Engineer: The target is a bacterial NIF system FeS cluster assembly NifU N-terminal domain-containing protein.

Target sequence: MKELEKLYSKKAIEYANYPRNIGRMNDPDGGAAIKGLCGDTMEIYFILDDGRVSDIKFFTDGCGATLACGSSATELAKGKTIDEMLTISPKDVLNDLGKIPEPHIHCAILSVMTVHKAVAYYLLKKNAG

Starting minibinder: MSIEEFLEEIERAFDRMRKILRRFVRLYENRRGDGSDPGDPDSSSEDEIEELLEEVDEIEEEIQELLFEYLQ

Co-folded model of the target and the binder:
């Protein structure tokens, strides 16, 4: 049995090794970057088509747990409306991943906070324009 | 505090964030519904938007404080 599987679920290991939606985006509808207490920065960018997320990307300078959490958060956001994205919580990310070490739970919090901030900036931009 | 208590506090903070951002959505929808005056700045709406952004920033600070306390 691999040592990592004692601390991480297989899904968390897969997302850490093969991140989903990694990248940046030109001219997103919404986007944000937050630097967490650990020093990791999480960036999230999305495009809406017909009121639903048609594309979403994240980028981070963080390590495996941060990559897994960013992958989970952006996967949960795919196809969602703005209102549905606002229902995403850190517990949703933790449940989606299954198991990550307790000291890394802040990565789920950072990822979801960045999703919410990206929505806030989308709304701000819409009110200005 | 326990991890369960910590996560409950975090979830409550995100519940508050969601409520604030839903008010932001309603403000945006109201401006579209009042489209008879699209070029007229509404100082009441601008003050409300500013207040909502400040509330978002305050909740983000609260989340970071909760996290800092938990990690000690």
């Amino acid at each position: 049995m691999k040592e990592l599987e004692k601390l991480y679920s297989k899904k968390a290991i897969e997302y850490a090794n093969y991140p989903r939606n990694i990248g940046r985006m030109n001219d997103p509808d919404g986007g944000a970057a937050i630097k967490g207490l650990c020093g990791d920065t999480m960036e999230i960018y999305f495009i809406l088509d017909d009121g639903r997320v048609s594309d979403i990307k994240f980028f981070t300078d963080g390590c495996g747990a941060t990559l897994a959490c960013g992958s989970s958060a952006t996967e949960l956001a795919k196809g969602k409306t703005i209102d549905e994205m606002l229902t995403i919580s850190p517990k949703d990310v933790l449940n989606d991943l299954g198991k990550i070490p307790e000291p890394h739970i802040h990565c789920a919090i950072l990822s979801v906070m960045t999703v919410h901030k990206a929505v806030a900036y989308y709304l701000l931009k819409k009110n200005a324009g | 505090m326990s991890i369960e208590e910590f996560l409950e506090e975090i979830e409550r903070a995100f519940d508050r964030m969601r409520k604030i951002l839903r008010r932001f959505v309603r403000l945006y929808e109201n401006r579209r519904g009042d489209g008879s005056d699209p070029g007229d700045p509404d100082s009441s709406s601008e003050d409300e938007i500013e207040e909502l952004l400040e509330e978002v920033d305050e909740i983000e600070e609260e989340i970071q404080e909760l996290l800092f306390e938990y990690l000690q």

Analyst: All structures and binding changes here are computed predictions, not measurements.

Engineer: The first step changes the binder by Phe6→Leu/Glu11→Ala/Tyr28→Ala/Leu67→Phe. On the target, Phe6 touches Ile109, Glu11 hydrogen-bonds to Ser89 and Lys91, Tyr28 meets Lys126 and Asn127, and Leu67 meets His106 and Ile109. Is this a better predicted binder?

Analyst: No, a far poorer one. Phe67 adds the target's Ile105, but Leu6 and Ala11 lose contact and Ala28 only grazes Asn127. Shortening several side chains probably sacrifices too much. The start remains the parent sequence.

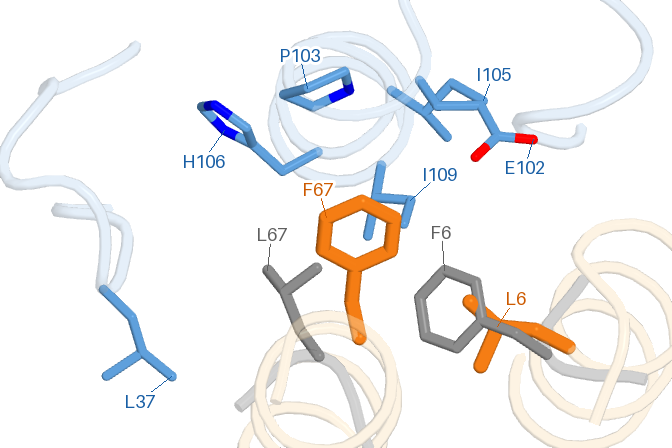
Binder changes Leu67→Phe/Phe6→Leu, old side chains gray and new orange, with target Ile105, His106 and Ile109 in blue. Throughout, dashed lines are the polar contacts of just the one model drawn; the discussion ignores those that don't recur across predictions.

Engineer: Next is Leu21→Ser/Ile49→Tyr/Leu67→Tyr/Tyr70→Gln. Leu21 rests against target Leu86, His116 and Ala120, Ile49 touches Asn127, and Tyr70 hydrogen-bonds to Glu102. Is stronger binding likely?

Analyst: No, it is predicted to weaken greatly. Both new tyrosines make hydrogen bonds, but Gln70 loses contact and Ser21 keeps only the target's Leu86. Serine may be too small and polar for that largely hydrophobic patch.

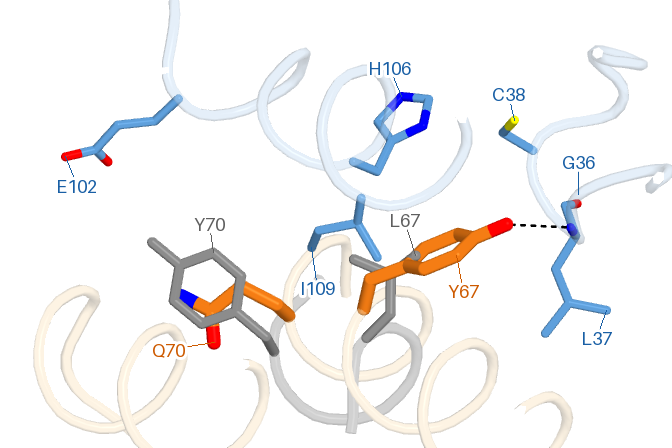
Leu67→Tyr/Tyr70→Gln near target Leu37, Glu102 and His106.

Engineer: Take Phe6→Ile/Arg18→Gln/Arg22→Tyr/Arg31→His. Arg18 lies against target Leu86 and Thr87, Arg22 forms a salt bridge with Asp83, and Arg31 hydrogen-bonds to Asn127. How would engagement change?

Analyst: Modelled engagement falls sharply, with no reliable placement of the binder. Losing the charge pair with target Asp83 could contribute, but there are no dependable contacts to check.

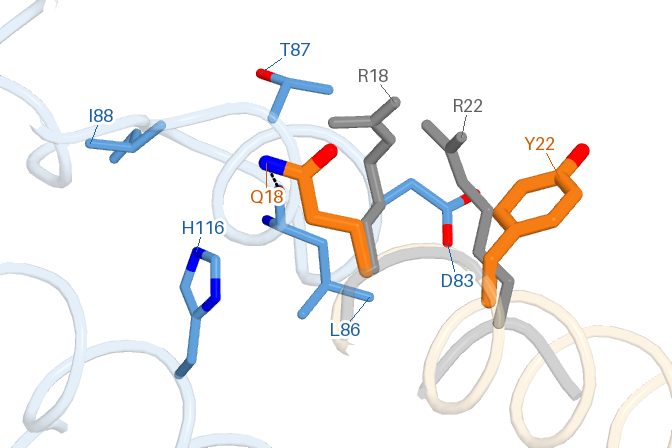
Arg18→Gln/Arg22→Tyr near target Asp83, Leu86 and Thr87.

Engineer: Now Leu21→Ile/Pro38→His/Leu67→Met. Both leucines touch the target, while Pro38 sits in a binder loop, away from the interface. Is that a predicted improvement?

Analyst: No, roughly equal, so the parent sequence stays. Ile21 and Met67 keep the leucines' partners, and His38 finds none. Similarly sized hydrophobic side chains apparently do the same job.

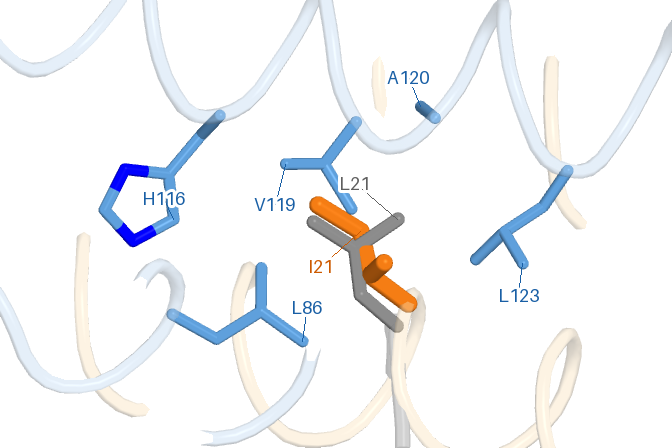
Leu21→Ile beside target Leu86, His116 and Ala120.

Engineer: Consider Leu21→Asp/Tyr28→Phe/Ile63→Val/Phe68→Leu. Ile63 contacts target Met113, and Phe68 just brushes Leu37. Gain, loss or wash?

Analyst: A large predicted loss, and the binder's position becomes uncertain. Asp21 is a plausible culprit, since burying a charge beside the target's Leu86 and Ala120 is costly, but it isn't isolated.

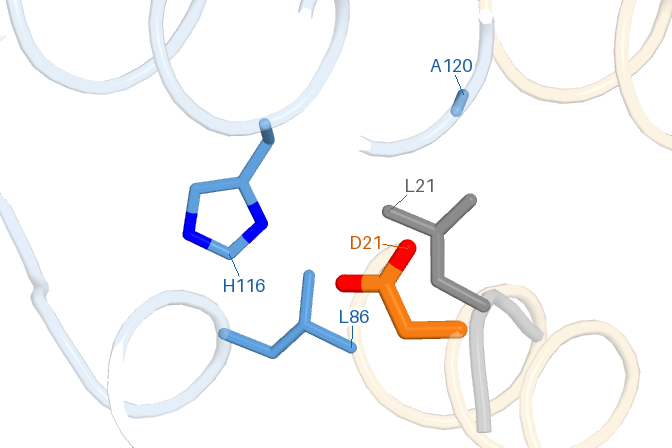
Leu21→Asp with target Leu86, His116 and Ala120.

Engineer: In Ile10→His/Asp57→Glu/Glu60→Asn, the old Ile10 touches target Pro90 and Ile109. Both acids pair with Lys117, and Glu60 also meets Met113. Does this bind better than the parent sequence?

Analyst: No, it is predicted to bind far worse, with no trustworthy arrangement. Histidine may be too polar for its hydrophobic neighbours, and the charge pairing with target Lys117 could also be disturbed.

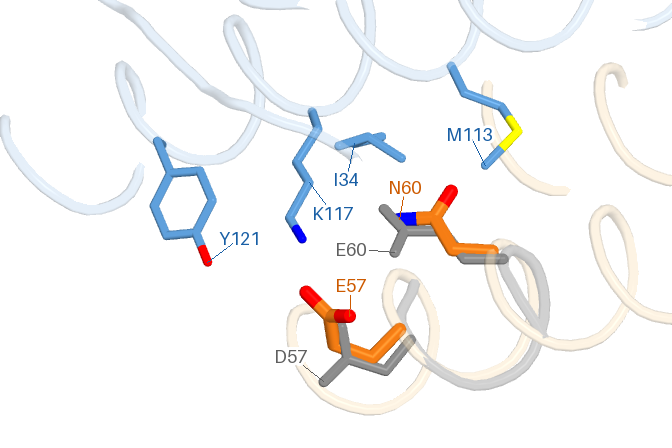
Glu60→Asn/Asp57→Glu near target Met113 and Lys117.

Engineer: Then comes Glu11→Asp/Phe14→Tyr/Leu21→Lys/Glu60→Ala. Phe14 nestles among target Pro90, Ile109, Val112, Met113 and His116. Is this likely to strengthen binding?

Analyst: No, a severe weakening is expected, and the complex is poorly defined. A hydroxyl at binder position 14 and a charge at 21 would both bring polar groups into greasy surroundings, which may explain it.

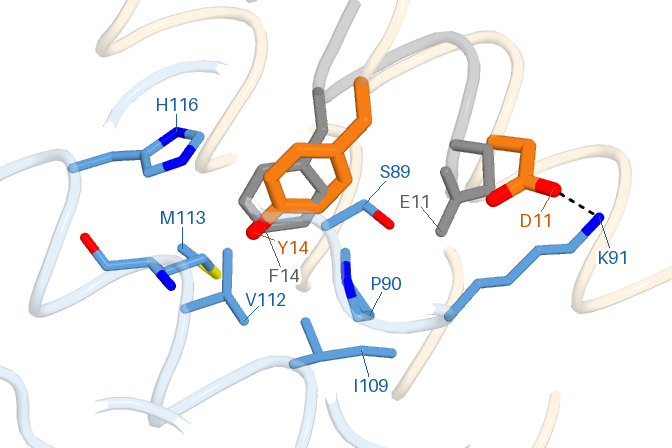
Phe14→Tyr/Glu11→Asp with target Ser89, Pro90, Lys91 and Val112.

Engineer: What would Leu7→Tyr/Phe14→Ser/Ile49→His/Phe68→Tyr do to engagement? Leu7 leans on target Leu94, and Phe14 occupies that same pocket.

Analyst: Predicted engagement drops steeply, again without a credible binding mode. Serine would leave the phenyl ring's space largely empty, though the other changes may share the blame.

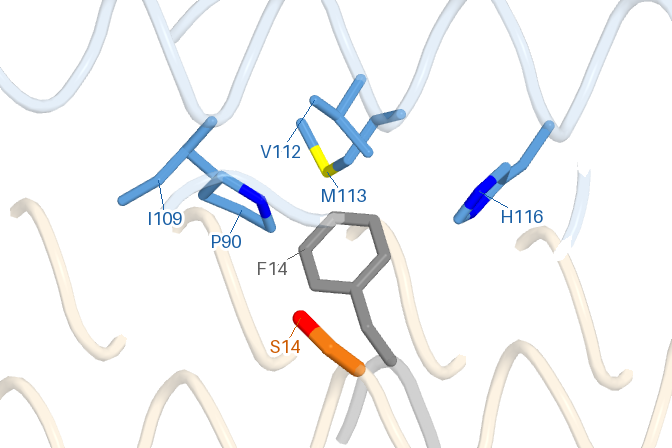
Phe14→Ser among target Pro90, Ile109, Val112, Met113 and His116.

Engineer: Next, Val25→Ile/Arg31→Lys/Glu60→Gln. Val25 touches target Leu123, Arg31 hydrogen-bonds to Asn127, and Glu60 pairs with Lys117. Is it an improvement?

Analyst: Yes, a predicted improvement, and it becomes the parent sequence. Ile25 additionally reaches target Ile82 and Asp83. Gln60 trades the salt bridge for a hydrogen bond to Met113's backbone, while Lys31 only skims Asn127. Fuller packing from isoleucine's extra carbon may help, but the changes share the credit.

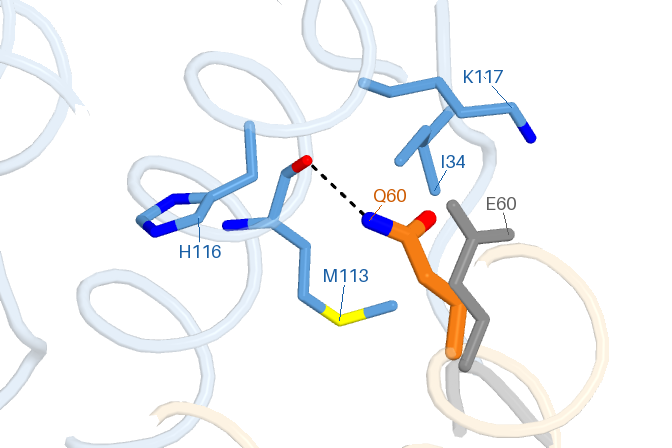
Glu60→Gln beside target Met113 and Lys117.

Engineer: Try Glu8→Ser/Phe14→Lys/Tyr28→Pro/Gln64→Ser. In this parent sequence, Glu8 pairs with target Lys91, Phe14 fills its pocket, Tyr28 touches Lys126, and Gln64 hydrogen-bonds to the backbone of Lys35 and Leu37. Gain, loss or wash?

Analyst: A heavy predicted loss, with no convincing complex. Lys14 would put a charge in a hydrophobic pocket, and Pro28 could distort the binder's first helix.

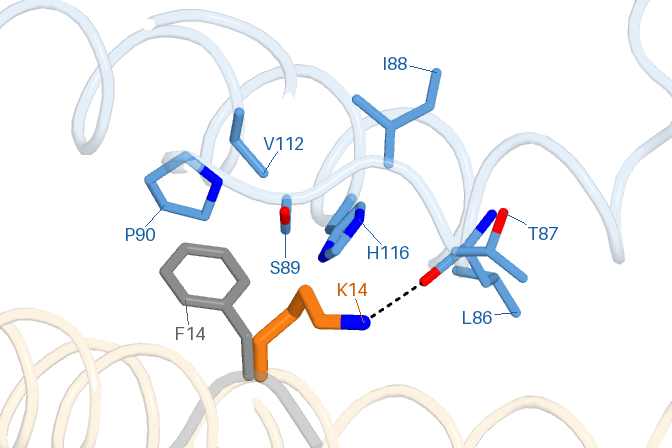
Phe14→Lys near target Pro90, Val112 and His116.

Engineer: For Leu21→Gln/Leu67→Tyr/Phe68→Leu, Leu21 has its usual partners, Leu67 now touches target Leu37 and His106, and Phe68 touches Leu37. A better binder?

Analyst: No, a poorer one in the prediction. Gln21 hydrogen-bonds to the backbone of target His116 and Ala120, Tyr67 bonds to His106, and Leu68 keeps Leu37. The new polar bonds may not repay the cost of shedding water.

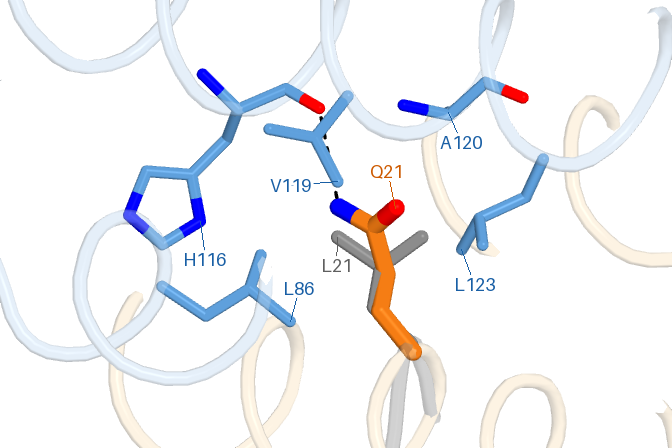
Leu21→Gln with target Leu86, His116 and Ala120.

Engineer: Now Ile25→Pro/Phe68→Leu/Tyr70→Arg. Ile25 contacts target Ile82, Asp83 and Leu123, Phe68 meets Leu37, and Tyr70 bonds to Glu102. Should binding strengthen?

Analyst: No, predicted binding weakens drastically. Pro25 and Arg70 make no lasting contact, and Leu68 scarcely reaches target Leu37. Proline lacks the backbone NH that a helix relies on, so it may disrupt the binder's first helix.

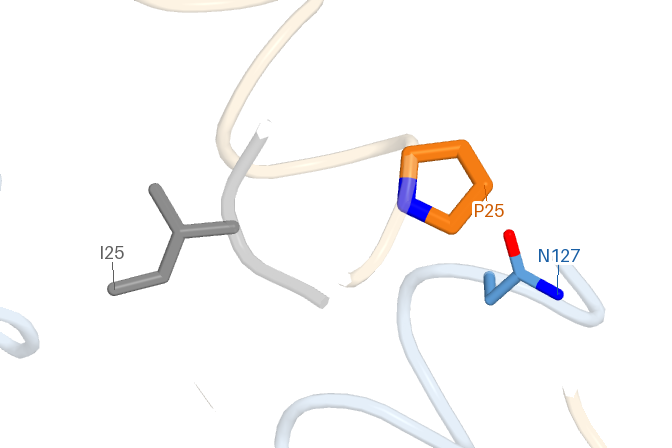
Ile25→Pro near target Asn127, with the old binder overlaid on the new pose.

Engineer: Take Ile3→Leu/Asp37→Pro/Leu53→Met/Leu71→Phe. Ile3 touches target Glu102 and Ile105, and Leu53 touches Leu124. The binder's loop residue Asp37 and second-helix Leu71 have no regular partners. How does engagement change?

Analyst: It strengthens in the model, making this the parent sequence. Phe71 reaches target Leu37, Pro103 and His106, and Met53 shifts to Ala120 and Tyr121. Leu3 keeps the same partners, while Pro37 has none. The ring plausibly extends the interface, though its effect isn't isolated.

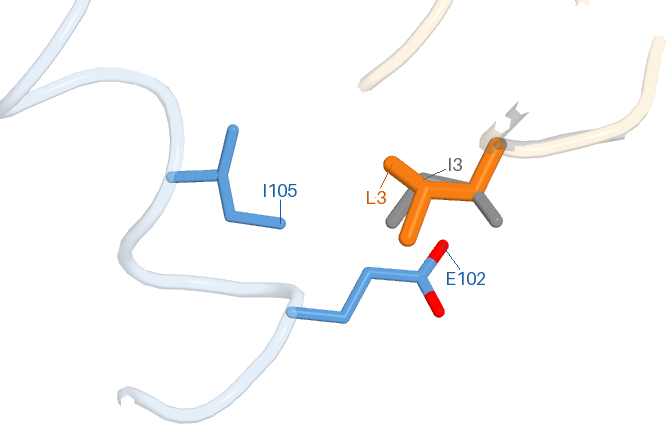
Ile3→Leu beside target Glu102 and Ile105.

Engineer: Next is Glu11→Asp/Gln60→Glu/Leu67→Met. Glu11 bonds to target Ser89 and Lys91, Gln60 to Met113's backbone, and Leu67 touches His106 and Ile109. Any predicted improvement?

Analyst: No, about equal, and it isn't kept. Asp11 and Glu60 swap those hydrogen bonds for salt bridges with target Lys91 and Lys117 respectively, while Met67 keeps leucine's partners. These polar arrangements seem comparable, so Gln60 may not have driven the earlier gain.

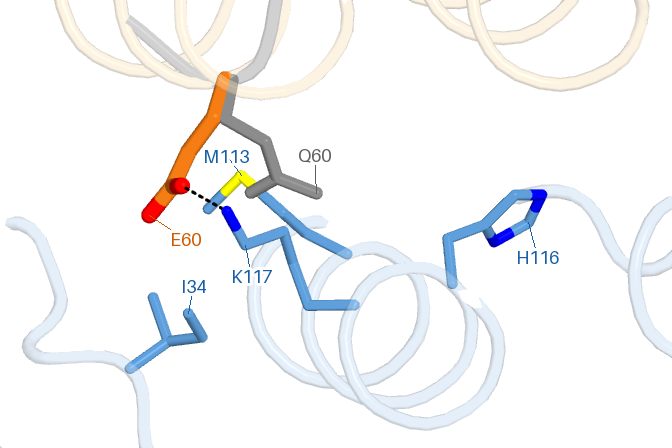
Gln60→Glu beside target Met113 and Lys117.

Engineer: Consider Arg18→Leu/Tyr28→Arg/Lys31→Pro. Arg18 bonds to target Leu86's backbone and touches Thr87, Tyr28 meets Lys126, and Lys31 grazes Asn127. Gain, loss or wash?

Analyst: A predicted wash, so the parent sequence stands. Leu18 retains only packing against target Leu86, Arg28 hydrogen-bonds to Lys126's backbone and Asn127, and Pro31 makes no contact. Gains may offset losses, and position 31 apparently contributes little.

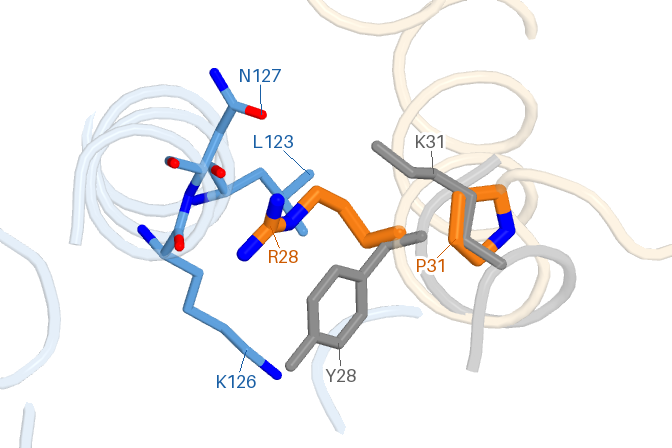
Tyr28→Arg/Lys31→Pro near target Lys126 and Asn127.

Engineer: In Glu11→Arg/Phe24→Tyr/Ile49→Asp/Phe68→Ile, Glu11 starts out bonded to target Ser89 and Lys91. Phe24 touches Leu123 and Leu124, Ile49 touches Asn127, and Phe68 touches Leu37. Is the variant a better binder?

Analyst: No, they're predicted to be on par, and it isn't adopted. Asp49 touches target Leu124 and hydrogen-bonds to Asn127, but Arg11 loses contact, and Tyr24 and Ile68 retain only glancing ones. The contacts don't explain why so little is lost overall.

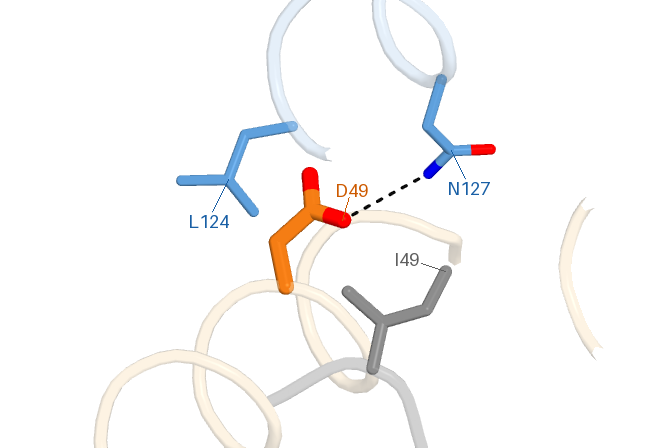
Ile49→Asp near target Leu124 and Asn127.

Engineer: Then Leu3→Pro/Arg18→Gly/Leu21→Ala/Lys31→Arg. On the target, Leu3 touches Glu102 and Ile105, Arg18 meets Leu86 and Thr87, Leu21 covers Leu86, His116 and Ala120, and Lys31 brushes Asn127. Is stronger binding likely?

Analyst: No, much weaker binding is predicted, with no settled placement. Gly18 and Ala21 would strip packing from around target Leu86, and glycine and proline may destabilize the binder's first helix.

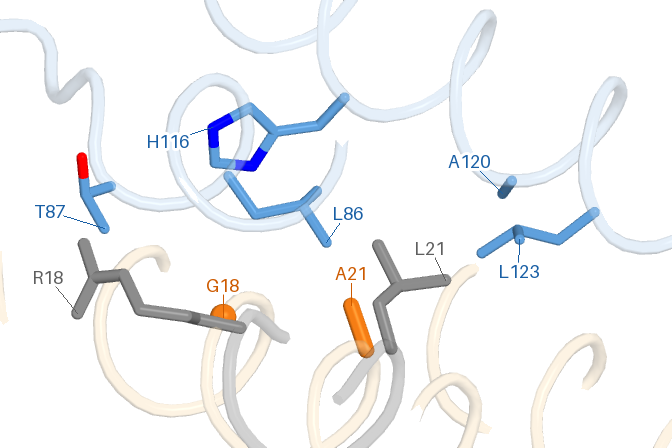
Leu21→Ala/Arg18→Gly near target Leu86, Thr87, His116 and Ala120.

Engineer: Which design comes out best overall?

Analyst: The one combining Val25→Ile/Arg31→Lys/Glu60→Gln with Ile3→Leu/Asp37→Pro/Leu53→Met/Leu71→Phe. It is predicted to bind better than the start, with a confidently modelled interface.

Final sequence: MSLEEFLEEIERAFDRMRKILRRFIRLYENKRGDGSPPGDPDSSSEDEIEELMEEVDEIQEEIQELLFEYFQ

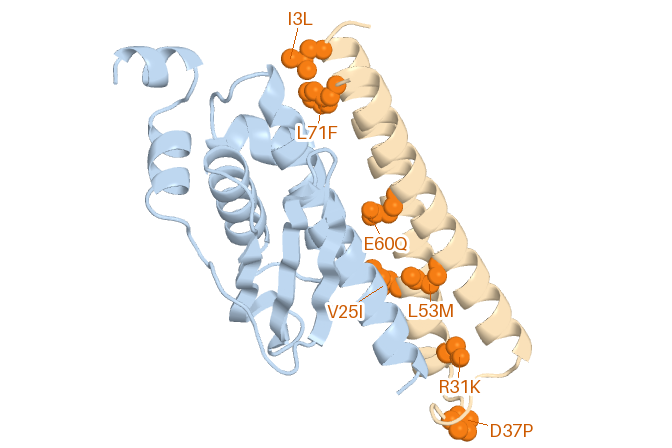
The whole final complex, target pale blue and binder pale orange, with side chains that differ from the start as orange spheres.

Engineer: What does this target want from a binder?

Analyst: The predictions favor a hydrophobic face on the binder's first helix: Ile10 and Phe14 around target Pro90 and Ile109, leucine or isoleucine at 21 against Leu86, His116 and Ala120, and Ile25 between Ile82 and Leu123. On the second helix, they favor leucine or methionine at 67 and Phe71, both beside target His106, with Met53 near Tyr121.

The best design also keeps Arg22 paired with target Asp83, Asp57 with Lys117, and Tyr70 with Glu102. Binder position 60 accepts glutamine or glutamate, and 11, 31 and 49 look flexible.

Avoid small, polar or charged residues at binder positions 14 and 21, and proline or glycine in the middle of the first helix. Every such variant has weaker predicted binding, although each carries other changes too, so these rules remain inferences.